# Shaping a helical minibinder against a Bacillaceae spore coat protein

The starting design is a 67-residue minibinder with three helices, set against a spore coat protein from Bacillaceae.

Target sequence: MNKELFSVFVGKGVRIGRGGHESKEGLLLGAFGTHIALFTETDGVIYFPYSHVKSLTSFAKGKLSYDEMFNTIELLPNENFVDLLNSQCRQWVKINRGGHDKIEGILLDANHEYVEISLNDELVYIATYHIKSVSFGEKFEVYERSNTTSQTLRRRK

Starting binder: QARVDAHFARIVRRYRNRRDLRRLLRRVRKRAREARDNPGGSDEKIRLRFYLRFLPFLQRRLKRLRQ

All structures and binding effects here come from prediction, not from laboratory tests. Residues are the binder's unless marked as the target's.

Helix 1 runs from the target loop around Glu41, past target Phe39, to target Glu74. Helix 3 lays Ile46 and Phe50 on the target's strands, and Tyr51 and Phe54 against target Met69. Helix 2 touches target Asp67 through Arg31. This design is the current lead until a variant surpasses it.

## Trial 1: R14M, R49I, Y51E

Predicted binding under R14M, R49I and Y51E is severely impaired, and no reliable pose emerges. Arg14 loses the charge that pairs with target Glu74, and Arg49 the charge for target Glu25 and Glu41. Glu51 may also repel target Asp67, Tyr51's hydrogen-bond partner.

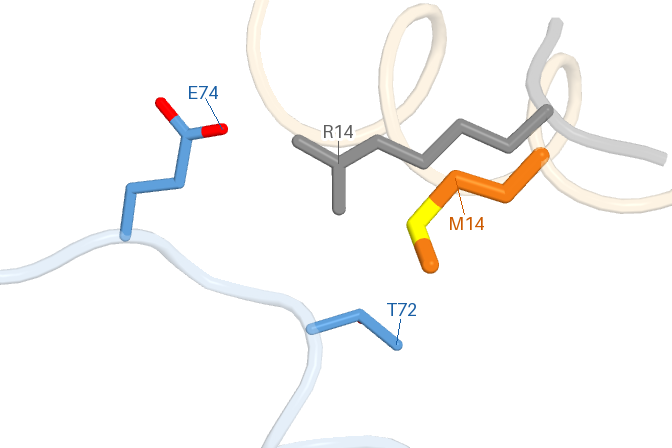
R14M overlaid on the earlier pose near target Thr72 and Glu74, with the old side chain gray, the new orange and target residues blue. These views use one predicted model apiece and draw its polar contacts as dashes; some don't hold up in repeat predictions, and the text doesn't count them.

## Trial 2: E34M, G41K, R47D

The modelled grip of the E34M, G41K, R47D variant loosens sharply, leaving its placement uncertain. Glu34 and Gly41 only graze the target. Arg47 hydrogen-bonds to the backbone of target Gly11 and Ser65, so aspartate, short and unable to donate such bonds, is a suspect.

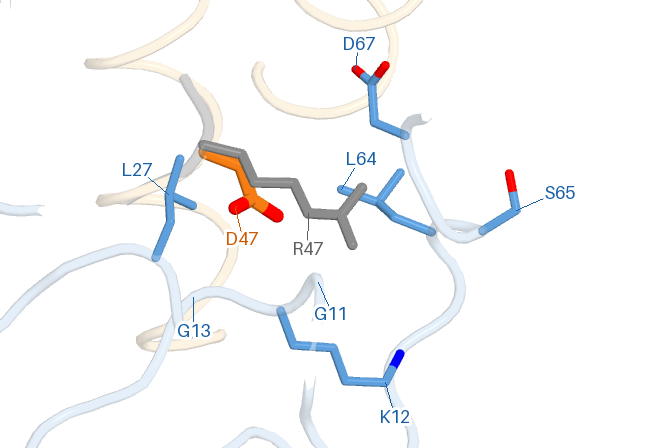
R47D overlaid on the earlier pose near target Gly11, Leu64 and Ser65.

## Trial 3: A2R, I46F

A2R with I46F is a predicted regression from the current lead, with no dependable pose. Ala2 is peripheral, whereas Ile46 fits against target Gly13, Val14 and Glu25 through Leu27. A phenyl ring may not match that surface.

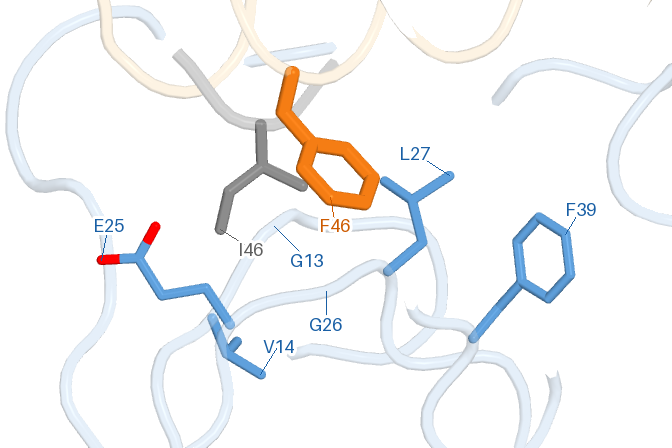
I46F beside target Gly13, Gly26 and Leu27.

## Trial 4: R10H, F50M

The R10H, F50M variant may well bind less tightly, according to the prediction, and its position is unresolved. Arg10 has no lasting contact, while Phe50 covers target Leu27 and Phe39 through Glu41. Flexible methionine may fill this space poorly.

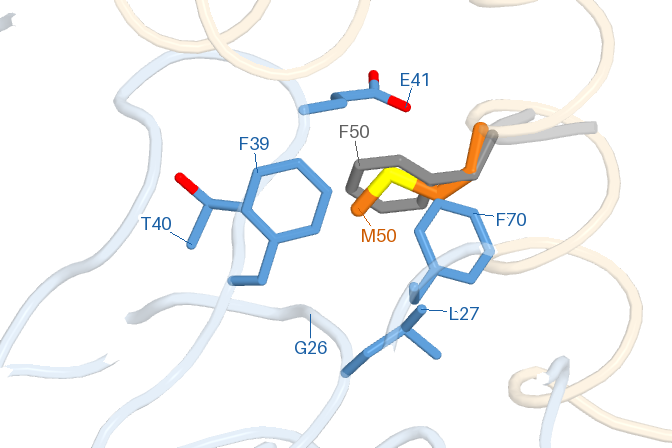
F50M beside target Leu27, Phe39 and Phe70.

## Trial 5: Q1K, R3H, I46S

For computed binding, Q1K, R3H and I46S together are very harmful, and docking becomes uncertain. Gln1 brushes target Thr42, and Arg3 rests on that same loop. Small, polar serine probably forfeits much of Ile46's hydrophobic contact.

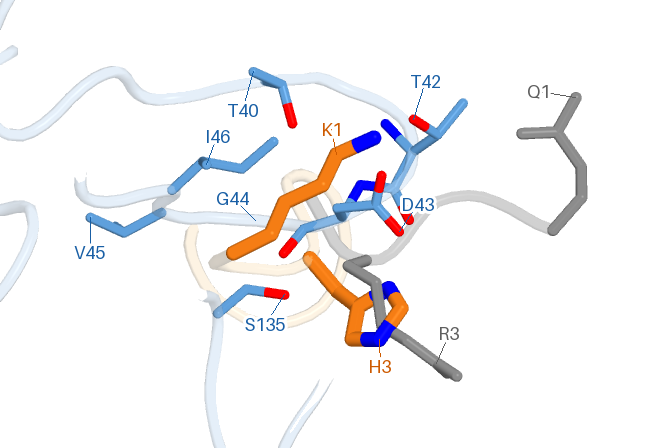
R3H and Q1K overlaid on the earlier pose near target Thr42 and Asp43.

## Trial 6: V4Q, I46H

With V4Q and I46H, the binder is predicted to bind far less tightly and finds no convincing placement. Both changes put larger, polar groups into close contacts: Val4 against target Phe39 and Glu41, and Ile46 against the strands.

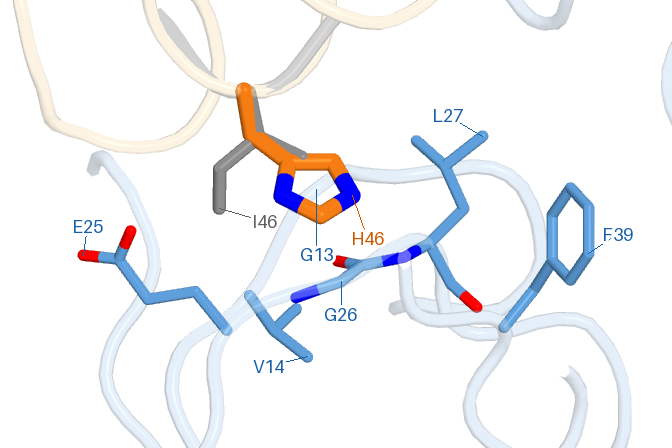
I46H overlaid on the earlier pose near target Gly13, Gly26 and Leu27.

## Trial 7: R3D, E44M

Modelled binding under R3D and E44M is impaired, without a trustworthy pose. Arg3 lies against target Asp43, which an aspartate could repel. The replacement of Glu44, which touches target Leu64, may also contribute.

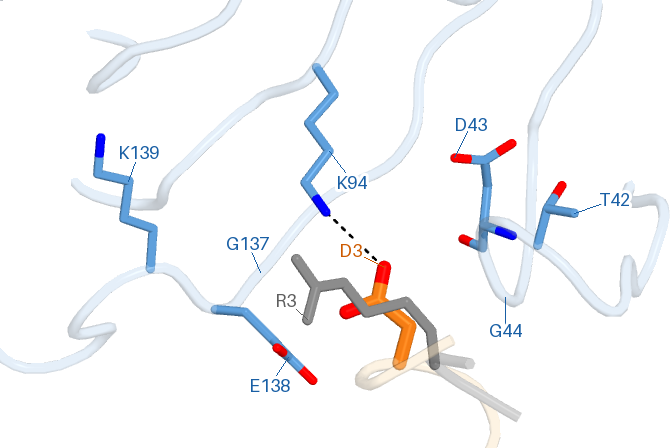
R3D beside target Asp43, Lys94 and Glu138.

## Trial 8: Q1M, V4T

The predicted grip of the Q1M, V4T variant tightens, making it the current lead. Met1 holds no lasting contact. Thr4 keeps valine's branched shape against target Phe39, and now hydrogen-bonds to the backbone of target Thr40, Glu41, Thr42 and Gly44. Its added hydroxyl is the likeliest source of the gain.

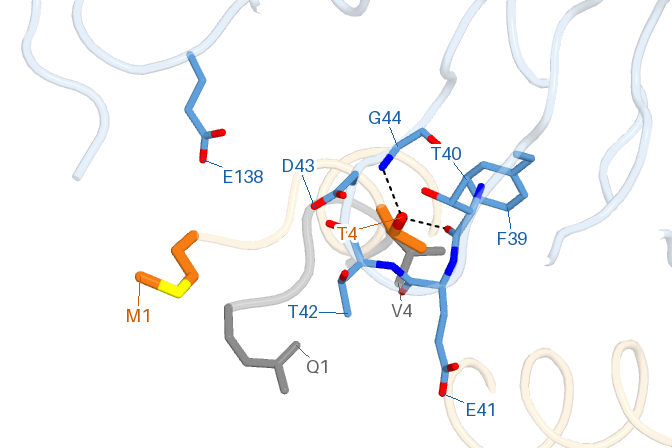
V4T and Q1M beside target Phe39 and the Thr40–Gly44 loop.

## Trial 9: S42R, F50L

S42R with F50L is a computed improvement on the current lead, and both carry forward. Arg42 gives up serine's hydrogen bonds to the backbone of target Phe59 but gains a salt bridge with target Glu25, despite target Arg15 nearby. Leu50 trades phenylalanine's broader footprint for contact with target Phe39 and Phe70. Either change could account for the gain.

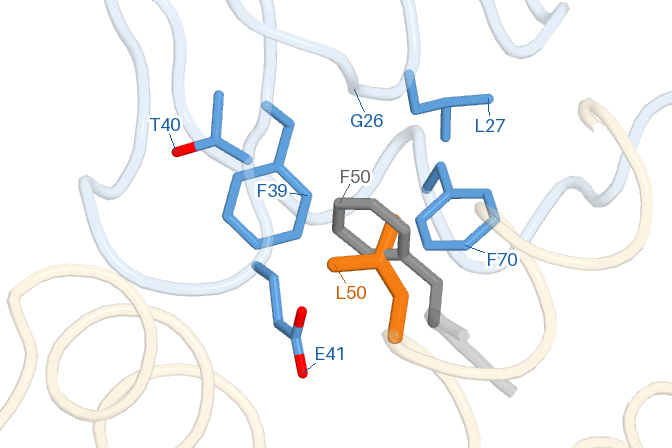
F50L beside target Leu27, Phe39 and Phe70.

## Trial 10: R31H, R42H

The R31H, R42H variant may well bind less tightly than the current lead, the model suggests. Salt bridges from Arg31 to target Asp67 and from Arg42 to target Glu25 become hydrogen bonds. Histidine is mostly neutral, so these acidic partners seem to prefer a full positive charge.

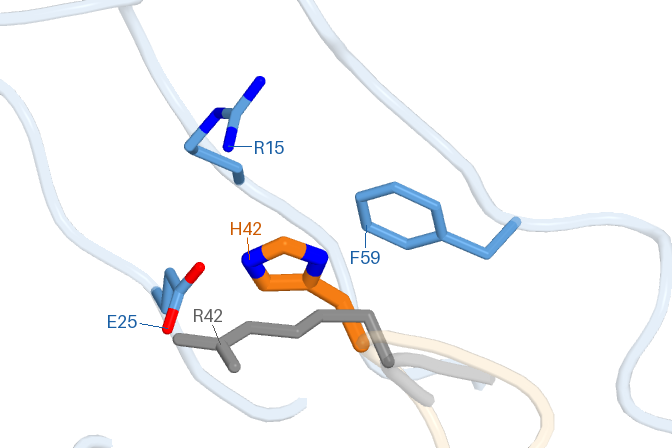
R42H beside target Arg15, Glu25 and Phe59.

## Trial 11: A2S, R3L, E44A

For predicted binding, A2S, R3L and E44A are beneficial, and all are kept. Position 2 still touches target Thr42. Leu3 loses arginine's salt bridge with target Glu104 but reaches target Phe136 and Gly137, perhaps a better hydrophobic fit. Ala44 drops a hydrogen bond to the backbone of target Lys63 and only grazes target Leu64.

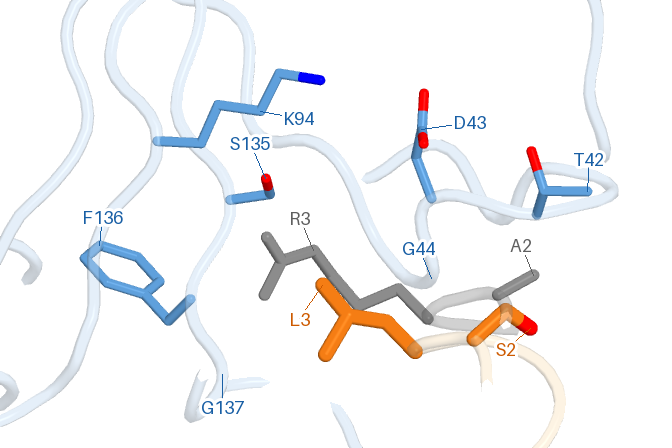
R3L and A2S beside target Thr42, Asp43 and Phe136.

## Trial 12: H7V, G41D, R47A

With H7V, G41D and R47A, the binder is expected to bind more tightly and becomes the current lead. Val7 retains contact with target Phe39 and Ile73, and position 41 stays marginal. Ala47 sheds arginine's bonds to target Gly11 and Ser65, instead nestling against target Tyr66 and hydrogen-bonding to it through its backbone. Those arginine bonds are thus dispensable here, and a small, uncharged residue may leave room for the tyrosine.

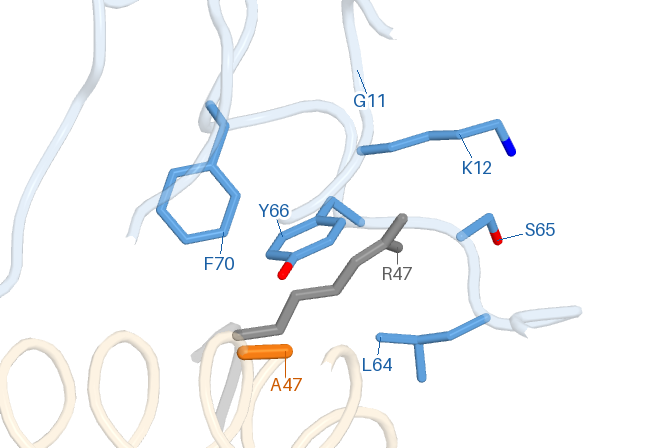
R47A beside target Ser65, Tyr66 and Phe70.

## Trial 13: S2L, R14W, R31Y

Computed binding under S2L, R14W and R31Y is badly impaired, and the binder adopts a different pose. Leu2 and Trp14 lose their target contacts, while Tyr31 meets target Lys63 instead of Ser65 and Asp67. Losing salt bridges to both target Glu74 and Asp67 plausibly unseats the binder.

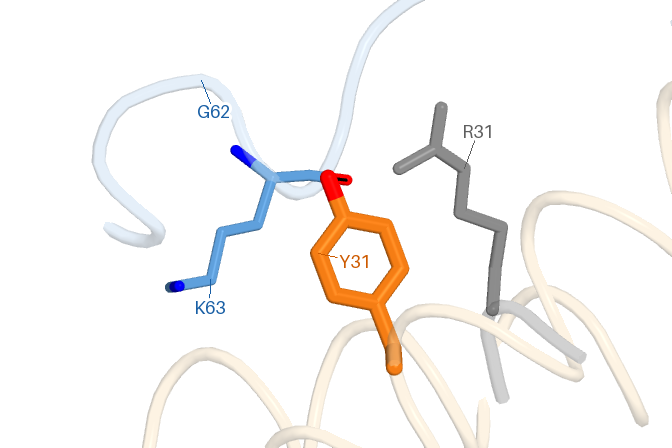
R31Y near target Gly62 and Lys63, with the old binder overlaid on the new pose.

## Trial 14: R31V, D41F, D43K

The modelled grip of the R31V, D41F, D43K variant loosens greatly. Val31 cannot maintain arginine's bonds to target Ser65 and Asp67, and Phe41 finds no regular partner. Lys43 touches target Phe59, abandoning aspartate's hydrogen bonds to target Gly13 and Tyr66. Two polar anchors disappear together.

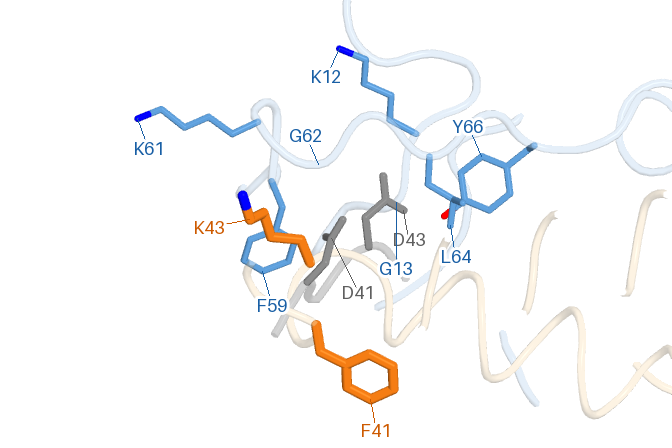
D43K and D41F beside target Gly13, Phe59 and Tyr66.

## Trial 15: R14D, Y51F

R14D with Y51F is a large predicted regression from the current lead. Asp14 loses arginine's bonds to target Thr72 and Glu74 and may repel the latter. Phe51 sits among target Tyr66, Met69 and Phe70 but lacks the hydroxyl to bond with the backbone of target Asp67. Arg27 also loses its salt bridge to that aspartate.

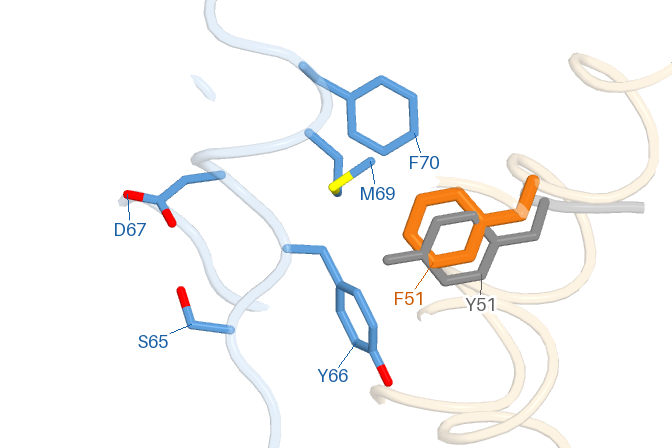
Y51F beside target Tyr66, Asp67 and Phe70.

## Trial 16: R14P, R27E, Y51F

By prediction, the R14P, R27E, Y51F variant may well bind far less tightly, and its pose shifts. Pro14 leaves the interface and may distort helix 1. Glu27 swaps a salt bridge with target Asp67 for contact with target Met69, and Phe51 again lacks tyrosine's hydrogen bond. Every change at 51 accompanies one at 14, so their costs cannot be separated.

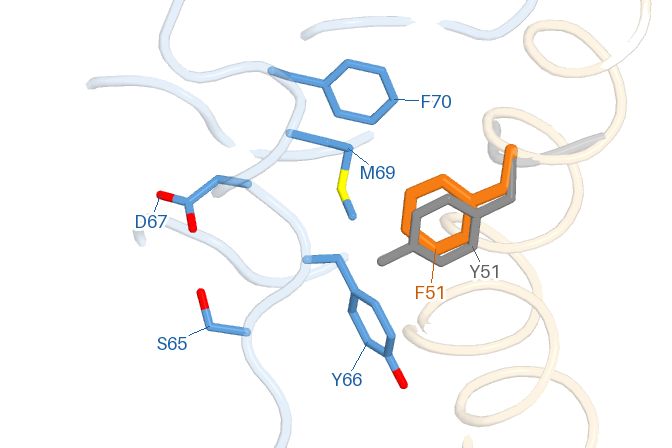
Y51F beside target Asp67, Met69 and Phe70.

## Trial 17: L3F, A44S

For modelled binding, L3F and A44S are essentially inconsequential, and the current lead stays. Phe3 reaches further than leucine, to target Trp92, Lys94 and Ser135, while position 44 still just brushes target Leu64. A broader contact need not mean a better design.

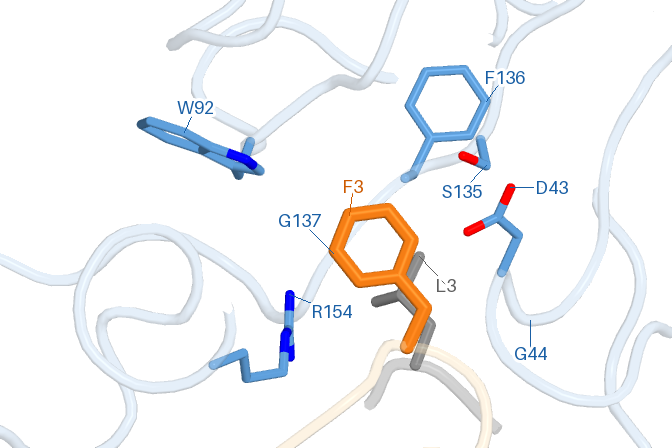
L3F beside target Asp43, Trp92 and Phe136.

## Trial 18: L3Q, A35G, F54D

With L3Q, A35G and F54D, the binder is predicted to bind much less tightly, with no credible pose. Polar groups replace Leu3, beside target Gly137, and Phe54, against target Met69. Position 35 has no regular contact, but glycine may weaken helix 2.

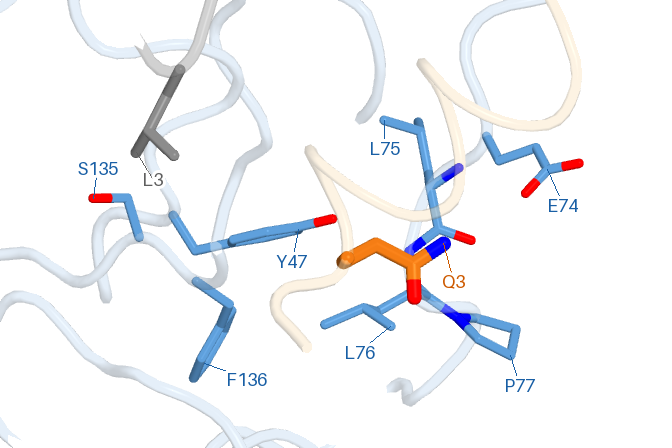
L3Q overlaid on the earlier pose near target Ser135 and Phe136.

## The final design

The best design is that of trial 12, carrying Q1M, A2S, R3L, V4T, H7V, G41D, S42R, E44A, R47A and F50L. Its modelled interface is confident, and its predicted binding far exceeds the starting design's.

Final binder: MSLTDAVFARIVRRYRNRRDLRRLLRRVRKRAREARDNPGDRDAKIALRLYLRFLPFLQRRLKRLRQ

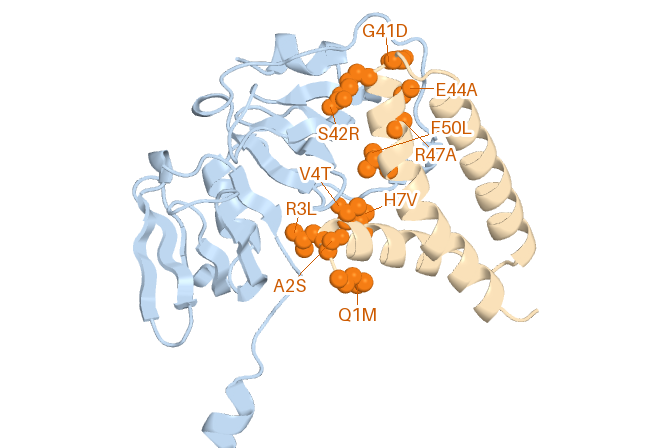
The final complex, with the target pale blue, the binder pale orange and changed side chains as orange spheres.

## What this target wants

Since changes come in groups, individual preferences are inferences. The predictions favor a hydrophobic center: Val7, Phe8 and Leu50 on target Phe39, Ile46 on the strands, and Phe54 on target Met69. Position 3 accepts leucine or phenylalanine, and small Ala47 suits target Tyr66.

Around this center, they favor Thr4 bonding to the target's Thr40–Gly44 loop, Asp43 to target Gly13 and Tyr66, and Tyr51 to target Asp67. Arginines meet the acids: 14 for target Glu74, 27 and 31 for target Asp67, and 42 and 49 for target Glu25.

The predictions argue against removing those positive charges, placing acids at 3, 47, 51 or 54, or exchanging Ile46 for an aromatic or polar side chain.